User: Which surface does this nanobody cover on its target, a putative inorganic polyphosphate/ATP-NAD kinase from Halolamina?

Target: MTQSTPISRVSLRGADADLAPLSLDDDDPDAVVAVGADAVEAAALADADRPILAVDADDGRHGTTRDRLADAAAALAAGSYRRVSHPVIGVAVEGERVGRAVFDATLMTSEPARISEYALVATAERLFDVRADGVVVSTPLGSAGYGRAAGGPIVAPGGGLSVVPVAPFSTRASPWVVPGPLSLQVERDEGAVSLFLDGEQRRQLGPAEPVEISVVDEFTCLRPLVAGSPELEKH

Starting nanobody: QLQLVESGGGLVQAGGSMRLSCAASGSITRSLMGWHRQAPGKQRELVAAIYLVHGEYDDSVKGRFTISRDNTKNTVYLQMNSLKVEDTAVYYCARLNYFTYEVDYWGQGTQVTVSS

The predicted pose of the binder on its target:
Amino acid sequence: MTQSTPISRVSLRGADADLAPLSLDDDDPDAVVAVGADAVEAAALADADRPILAVDADDGRHGTTRDRLADAAAALAAGSYRRVSHPVIGVAVEGERVGRAVFDATLMTSEPARISEYALVATAERLFDVRADGVVVSTPLGSAGYGRAAGGPIVAPGGGLSVVPVAPFSTRASPWVVPGPLSLQVERDEGAVSLFLDGEQRRQLGPAEPVEISVVDEFTCLRPLVAGSPELEKH
Amino acid sequence: QLQLVESGGGLVQAGGSMRLSCAASGSITRSLMGWHRQAPGKQRELVAAIYLVHGEYDDSVKGRFTISRDNTKNTVYLQMNSLKVEDTAVYYCARLNYFTYEVDYWGQGTQVTVSS
Repeated sequence: MTQSTPISRVSLRGADADLAPLSLDDDDPDAVVAVGADAVEAAALADADRPILAVDADDGRHGTTRDRLADAAAALAAGSYRRVSHPVIGVAVEGERVGRAVFDATLMTSEPARISEYALVATAERLFDVRADGVVVSTPLGSAGYGRAAGGPIVAPGGGLSVVPVAPFSTRASPWVVPGPLSLQVERDEGAVSLFLDGEQRRQLGPAEPVEISVVDEFTCLRPLVAGSPELEKH
Repeated sequence: QLQLVESGGGLVQAGGSMRLSCAASGSITRSLMGWHRQAPGKQRELVAAIYLVHGEYDDSVKGRFTISRDNTKNTVYLQMNSLKVEDTAVYYCARLNYFTYEVDYWGQGTQVTVSS
């Protein structure tokens, strides 16, 4: 029965919620309750280094869901939770920083009915070369989102970055999980290819513009340990 | 909670075009968004879905319909070309769960009627 320091005060971002028995405190919170992926992104990238309870940012495996939030709040207040480190990835194009992402970075052909060819390089080795609609690189936190929908694995924290072709022309193209750093390059583009970080378009790419992706920071997620009838039995 | 409001439906002649809009009350930037339709006496069915710029389509509308989005306006569009009588339905905007493709939030719906 491992117990962490009880959480008592939280700030709330993204939506209203009843967080009893936790108290709201925007000035000096112990943690941030972030509802939705945008709120988690903002909290994870903020200068303040506070742990985050992610709500509805995935299927609840790295935090909780709205429908389980009451139990999660009680667990945090009881010190029944784990602290889990999650990577922040940084993305550069031709050595120039483009931005950061907490969920995923996606390269995608922007024009309908056009495909491009993408090469993945990691550890100075070309791991695949595939014609596809795009490629999505996911953190563990983001791996249950678009990368999973594209056919990739869910990645446990500490398991690396998933790299998943989107609608590949060949069914023999396999997803990879790599520790990073990695490089993606558009070998042939028959239409504009865009780079998206956490769903926001950041840049249009030309041929032979390598995209470098690496882990550049971390943030802490709180993973509630919810079991039995803990409020009634802990008294 | 996210609210979705459709507009742009109405009556149109077969072979014609129509554009539906769906205004969201909050950010849809990272959302999987979709259009469903329900024809009289039928189940509601997914017609098109979009994440980022990548649209996916039911085979019955592929090549005729185009889903798009404008994240700065929190709006999703469905451009419907070469309309057929069988496209007659109530069209619903939705936010879908990435993992299950089940709908988290429904719009109110807008009627599209295609006359021969």

Reply: It covers a patch of strands, loops and helices. CDR1 lies against target D38, F103, D198 and E200. CDR2 sits over the strand residues T106, M108, D133 and F196 and reaches the helical Y146, while CDR3 meets the loop at A144 and G145. Numbering is sequential along each chain, with no antibody scheme. All structures here are computed, and the effects on binding are predicted from them rather than measured.

User: What does R30S in the binder's CDR1 do?

Reply: It is expected to hurt. Binder R30 rests against target F103 and D198 and hydrogen bonds to the D198 backbone. The mutant cannot be placed reliably, but serine is probably too short for those contacts. The starting design remains the current lead.

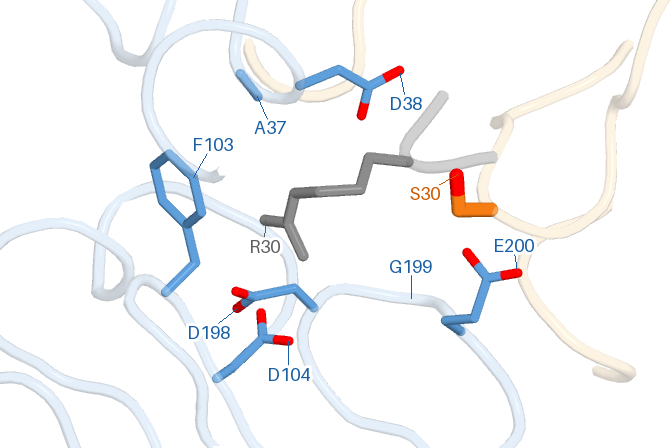
R30S near target F103 and D198, with the old side chain gray, the new one orange and target residues blue. These views use one predicted model apiece and draw its polar contacts as dashes; the text goes by what most predictions agree on, which may be fewer bonds.

User: And F99Q, in CDR3?

Reply: Predicted binding is essentially unchanged. Binder F99 touches target D58 and A144, whereas glutamine lies against A149. One set of contacts seems to replace another at little cost, and the swap is not kept.

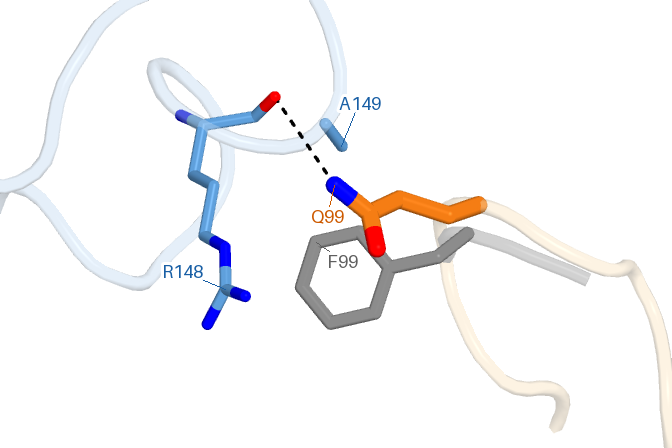
F99Q beside target R148 and A149, with the old binder laid onto the new pose.

User: How does S27R+V53P fare?

Reply: The pair is expected to hurt and is dropped. Binder S27 hydrogen bonds to target D38, and V53 in CDR2 nestles against target M108 and F196. Arginine may be too long for that hydrogen bond, and proline may distort CDR2, but the mutant's pose is uncertain and neither swap can be singled out.

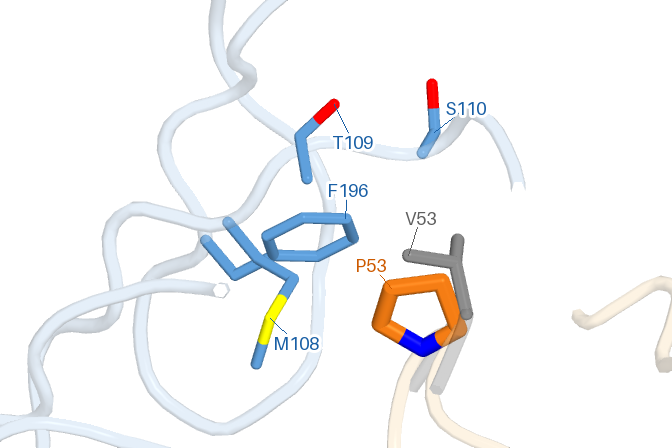
V53P near target M108, S110 and F196.

User: What about H54F, in CDR2?

Reply: This swap is expected to hurt, so histidine stays. Binder H54 contacts target M108 and D133. There is no dependable structure for the mutant, though a wholly nonpolar ring is plausibly a poor neighbor for the aspartate.

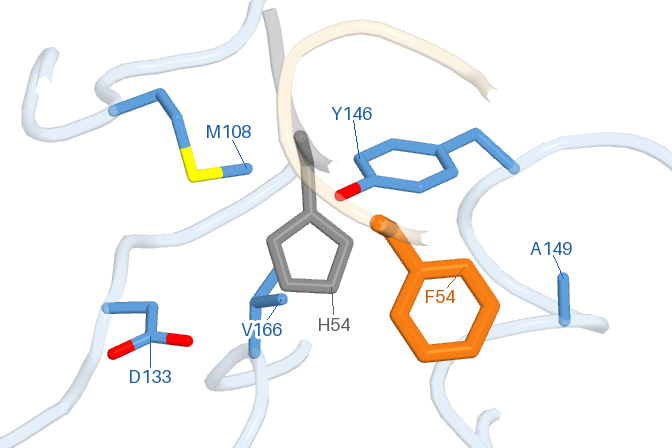
H54F with target M108, D133 and Y146.

User: What happens with T29K+F99Q?

Reply: Together they are expected to help, and this mutant becomes the current lead. In CDR1, binder T29 touches target E200, while the longer, positive lysine forms a salt bridge with E41 and lies against G199. Binder Q99 only grazes target R148 and A149, in place of phenylalanine's contacts with D58 and A144. Binder L52 also picks up target M108, and binder V53 picks up S110. Since F99Q alone is neutral, the salt bridge is a likely contributor, although T29K is not assessed alone.

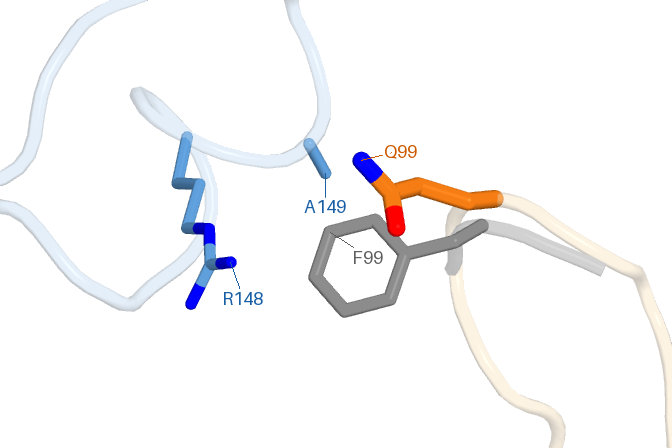
F99Q from T29K+F99Q near target R148 and A149, with the old binder superimposed on the new pose.

User: What is the effect of Y98I, in CDR3?

Reply: It is expected to help. In the current lead, binder Y98 sits against target Y146 and A149, and isoleucine keeps both partners. The gain appears next door, where binder Q99 now hydrogen bonds to the backbone of target A144 and G145. A more compact hydrophobic side chain may let the loop settle closer. Y98I is carried forward with T29K+F99Q.

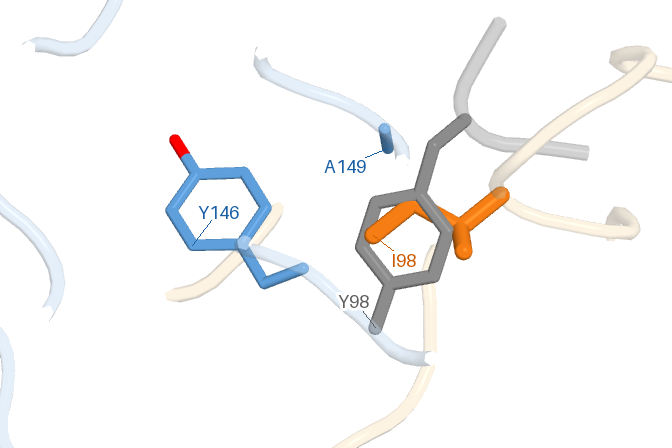
Y98I beside target Y146 and A149.

User: How about Y51R, in CDR2?

Reply: Arginine here is expected to hurt. Like the tyrosine, it leans on target Y146, and it adds a backbone hydrogen bond to that residue. Binder L52 also reaches Y146, and binder H54 bonds to the target T109 backbone. However, binder L52 and V53 both lose target M108, and binder Q99 loses its bond to A144. Those losses apparently outweigh the new hydrogen bonds, and Y51 stays.

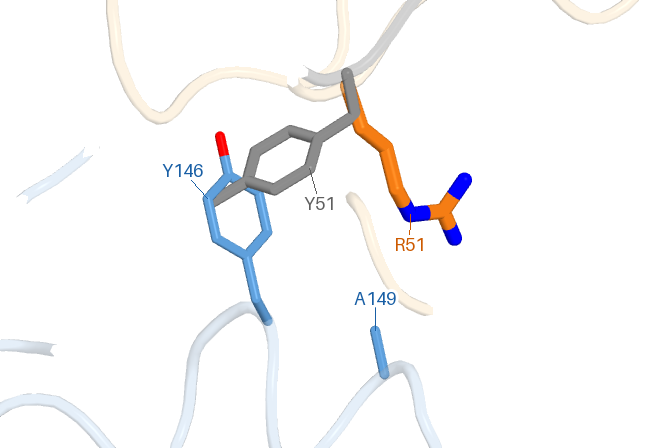
Y51R with target Y146 and A149.

User: Where does H54F+Q99L land?

Reply: Well behind the current lead: it is expected to hurt badly. Binder H54 rests on target M108, while phenylalanine only brushes M108 and D133. Binder L99 still meets target R148 and A149, but it has no side-chain amide, and the hydrogen bonds to A144 and G145 disappear. H54F is already unfavorable in the starting design, and losing these bonds probably adds to the cost.

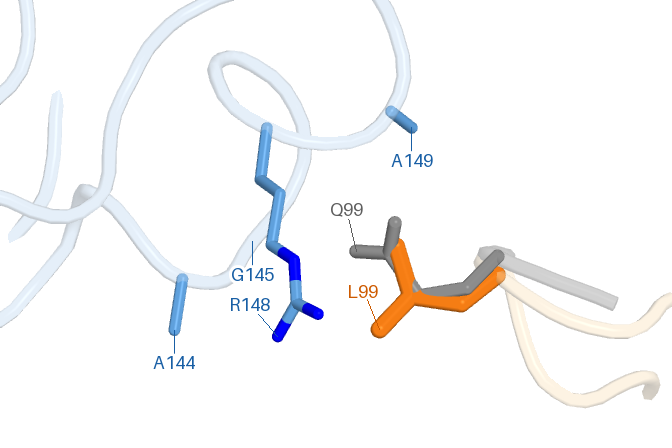
Q99L among target A144, G145, R148 and A149.

User: And S27K+L52I?

Reply: This combination is expected to hurt greatly and is set aside. Binder K27 touches target D38 but loses serine's hydrogen bond, so opposite charges do not guarantee a salt bridge. Binder L52 spans target T106, M108, F196 and G199, while isoleucine, which branches nearer the backbone, keeps only T106 and F196. Binder K29 also loses G199, and binder V53 loses M108. Either swap, or both, could be responsible.

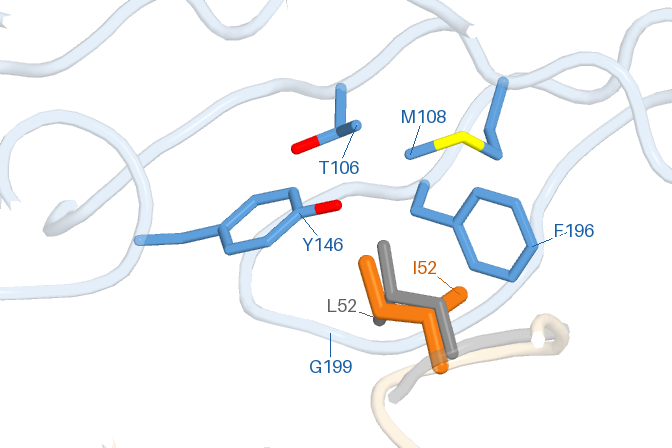
L52I with target T106, M108, F196 and G199.

User: What does V53L do?

Reply: It makes no appreciable difference to predicted binding. Binder V53 contacts target M108, S110 and F196, and leucine retains the last two. The site seems to tolerate a somewhat larger aliphatic group, but the current lead keeps valine.

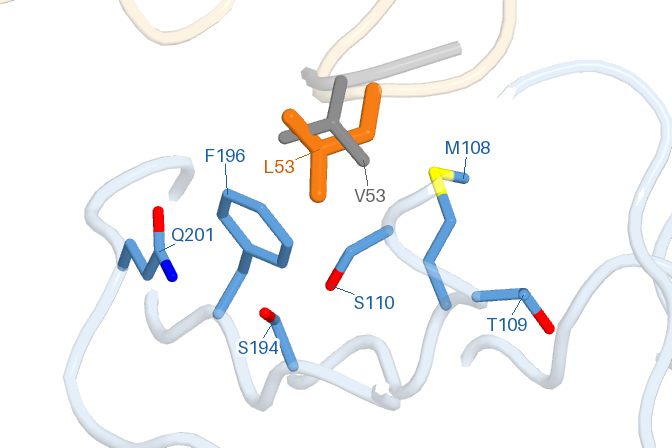
V53L near target M108, S110 and F196.

User: What comes of Y51G+V53I?

Reply: It is expected to hurt severely, leaving the current lead in place. Without its ring, binder position 51 hardly reaches target Y146, and binder I53 keeps M108 and S110 but loses F196. Binder L52 trades target M108 for Y146, while binder Q99 loses its G145 hydrogen bond and its R148 contact. Removing the tyrosine may unsettle the surrounding packing, though the two swaps are not separated.

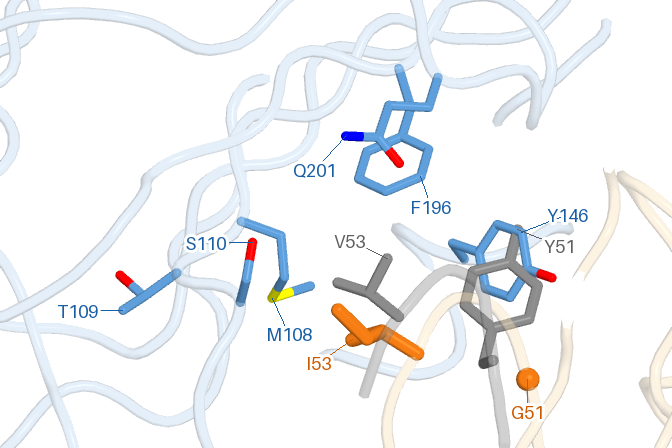
Y51G+V53I with target M108, S110, Y146 and F196.

User: And Y51T+V53D?

Reply: These swaps are also expected to hurt a great deal, and neither is kept. Binder T51 still touches target Y146, but D53 retains only F196 of valine's partners. Binder K29 gains a salt bridge with target D38 and a backbone hydrogen bond to Y146 while losing G199. Again, binder L52 exchanges M108 for Y146, and Q99 loses its bond to G145. A charge against the nonpolar target F196 is plausibly costly, but so is losing the tyrosine ring.

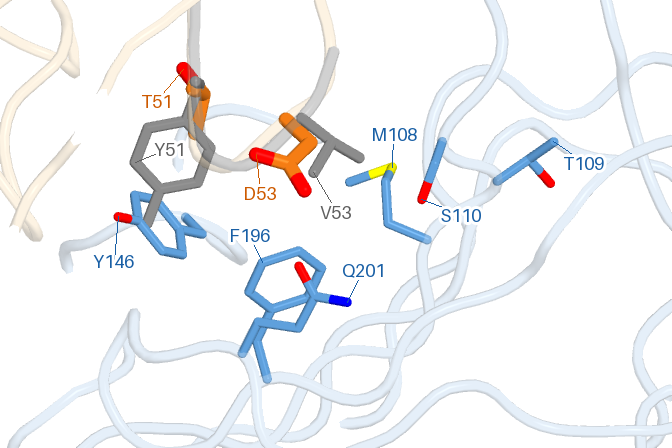
Y51T+V53D with target M108, S110, Y146 and F196.

User: How does R30Y compare with the current lead?

Reply: It is expected to hurt substantially, so arginine stays. In the current lead, binder R30 lies against target F103 and D198 and forms a salt bridge with D104. The tyrosine mutant's placement is too uncertain to read. With serine also unfavorable, this acidic patch appears to prefer a long, positive side chain.

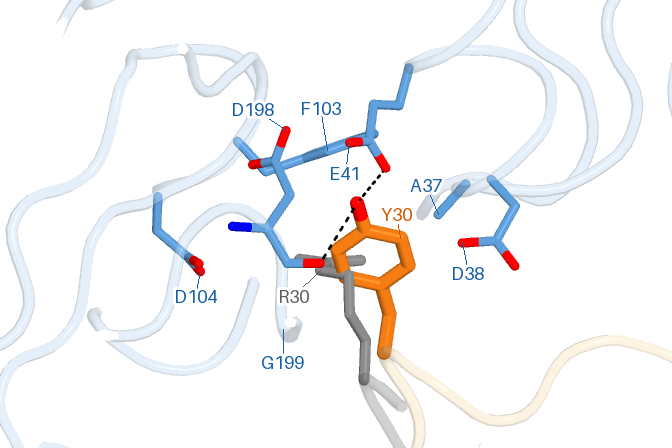
R30Y near target F103, D104 and D198.

User: What about I98D?

Reply: Aspartate is expected to hurt sharply and is not adopted. Binder I98 contacts target Y146 and A149, whereas D98 keeps only A149, and neighboring Q99 loses its bond to the target G145 backbone. A short, charged group is probably ill suited to this largely nonpolar helix surface.

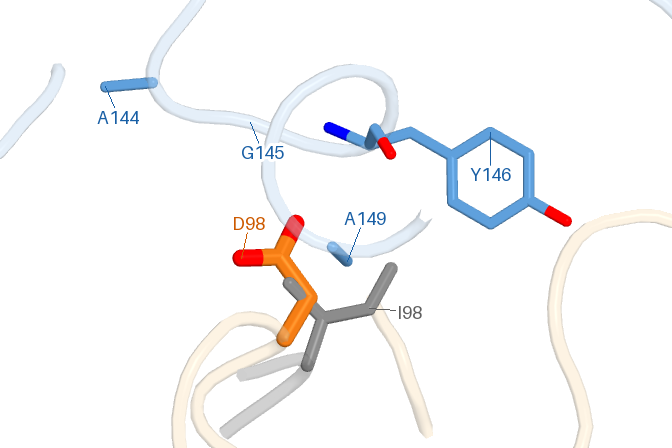
I98D beside target G145, Y146 and A149.

User: What does H54K do?

Reply: This swap is expected to help, and it joins the current lead. Just before the swap, binder H54 contacts only target M108. Lysine keeps that contact and reaches D133 to form a salt bridge. Its hydrocarbon stem can lie along the methionine while its charged tip meets the aspartate, a pairing that phenylalanine cannot offer and that likely explains their opposite outcomes.

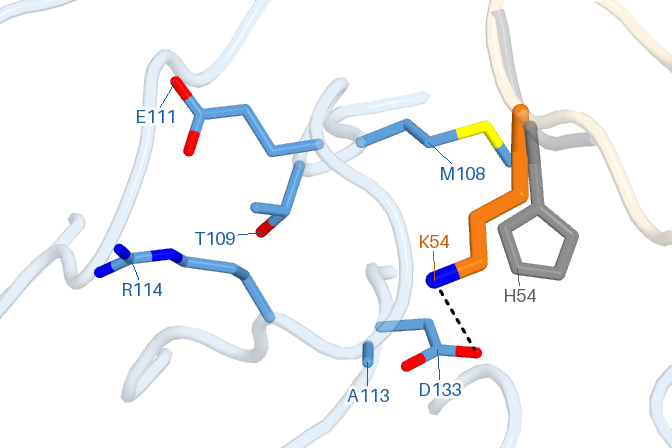
H54K with target M108 and D133.

User: Which design is best overall?

Reply: The one carrying T29K+H54K+Y98I+F99Q, which is predicted to bind far better than the start and has a confidently modelled interface.

Its sequence: QLQLVESGGGLVQAGGSMRLSCAASGSIKRSLMGWHRQAPGKQRELVAAIYLVKGEYDDSVKGRFTISRDNTKNTVYLQMNSLKVEDTAVYYCARLNIQTYEVDYWGQGTQVTVSS

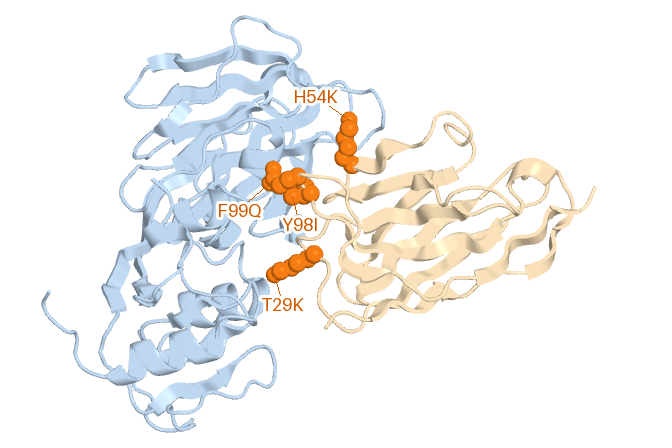
The whole final complex, with the target pale blue, the binder pale orange and the side chains that differ from the start as orange spheres.

User: So what does this target want from a binder?

Reply: The predictions favor a hydrophobic center flanked by well-placed positive charges. In the center, binder L52 and a valine or leucine at 53 cover the target strands around M108 and F196. Binder Y51 rests on target Y146, and the compact, nonpolar I98 meets Y146 and A149. Around them, binder K29 pairs with target E41, K54 pairs with target D133, and R30 lies against target F103 and D198. Hydrogen bonds come from the small binder S27 to target D38, and from binder Q99 to the backbone of target A144 and G145.

The predictions disfavor serine or tyrosine at binder position 30, arginine at 51, phenylalanine at 54 and aspartate at 98. Long basic residues at 27, small ones at 51, isoleucine at 52, proline or aspartate at 53 and leucine at 99 also look risky, though that evidence comes only from paired swaps. Positive charge appears useful where it can reach an acidic partner and leave the nearby packing and hydrogen bonds intact.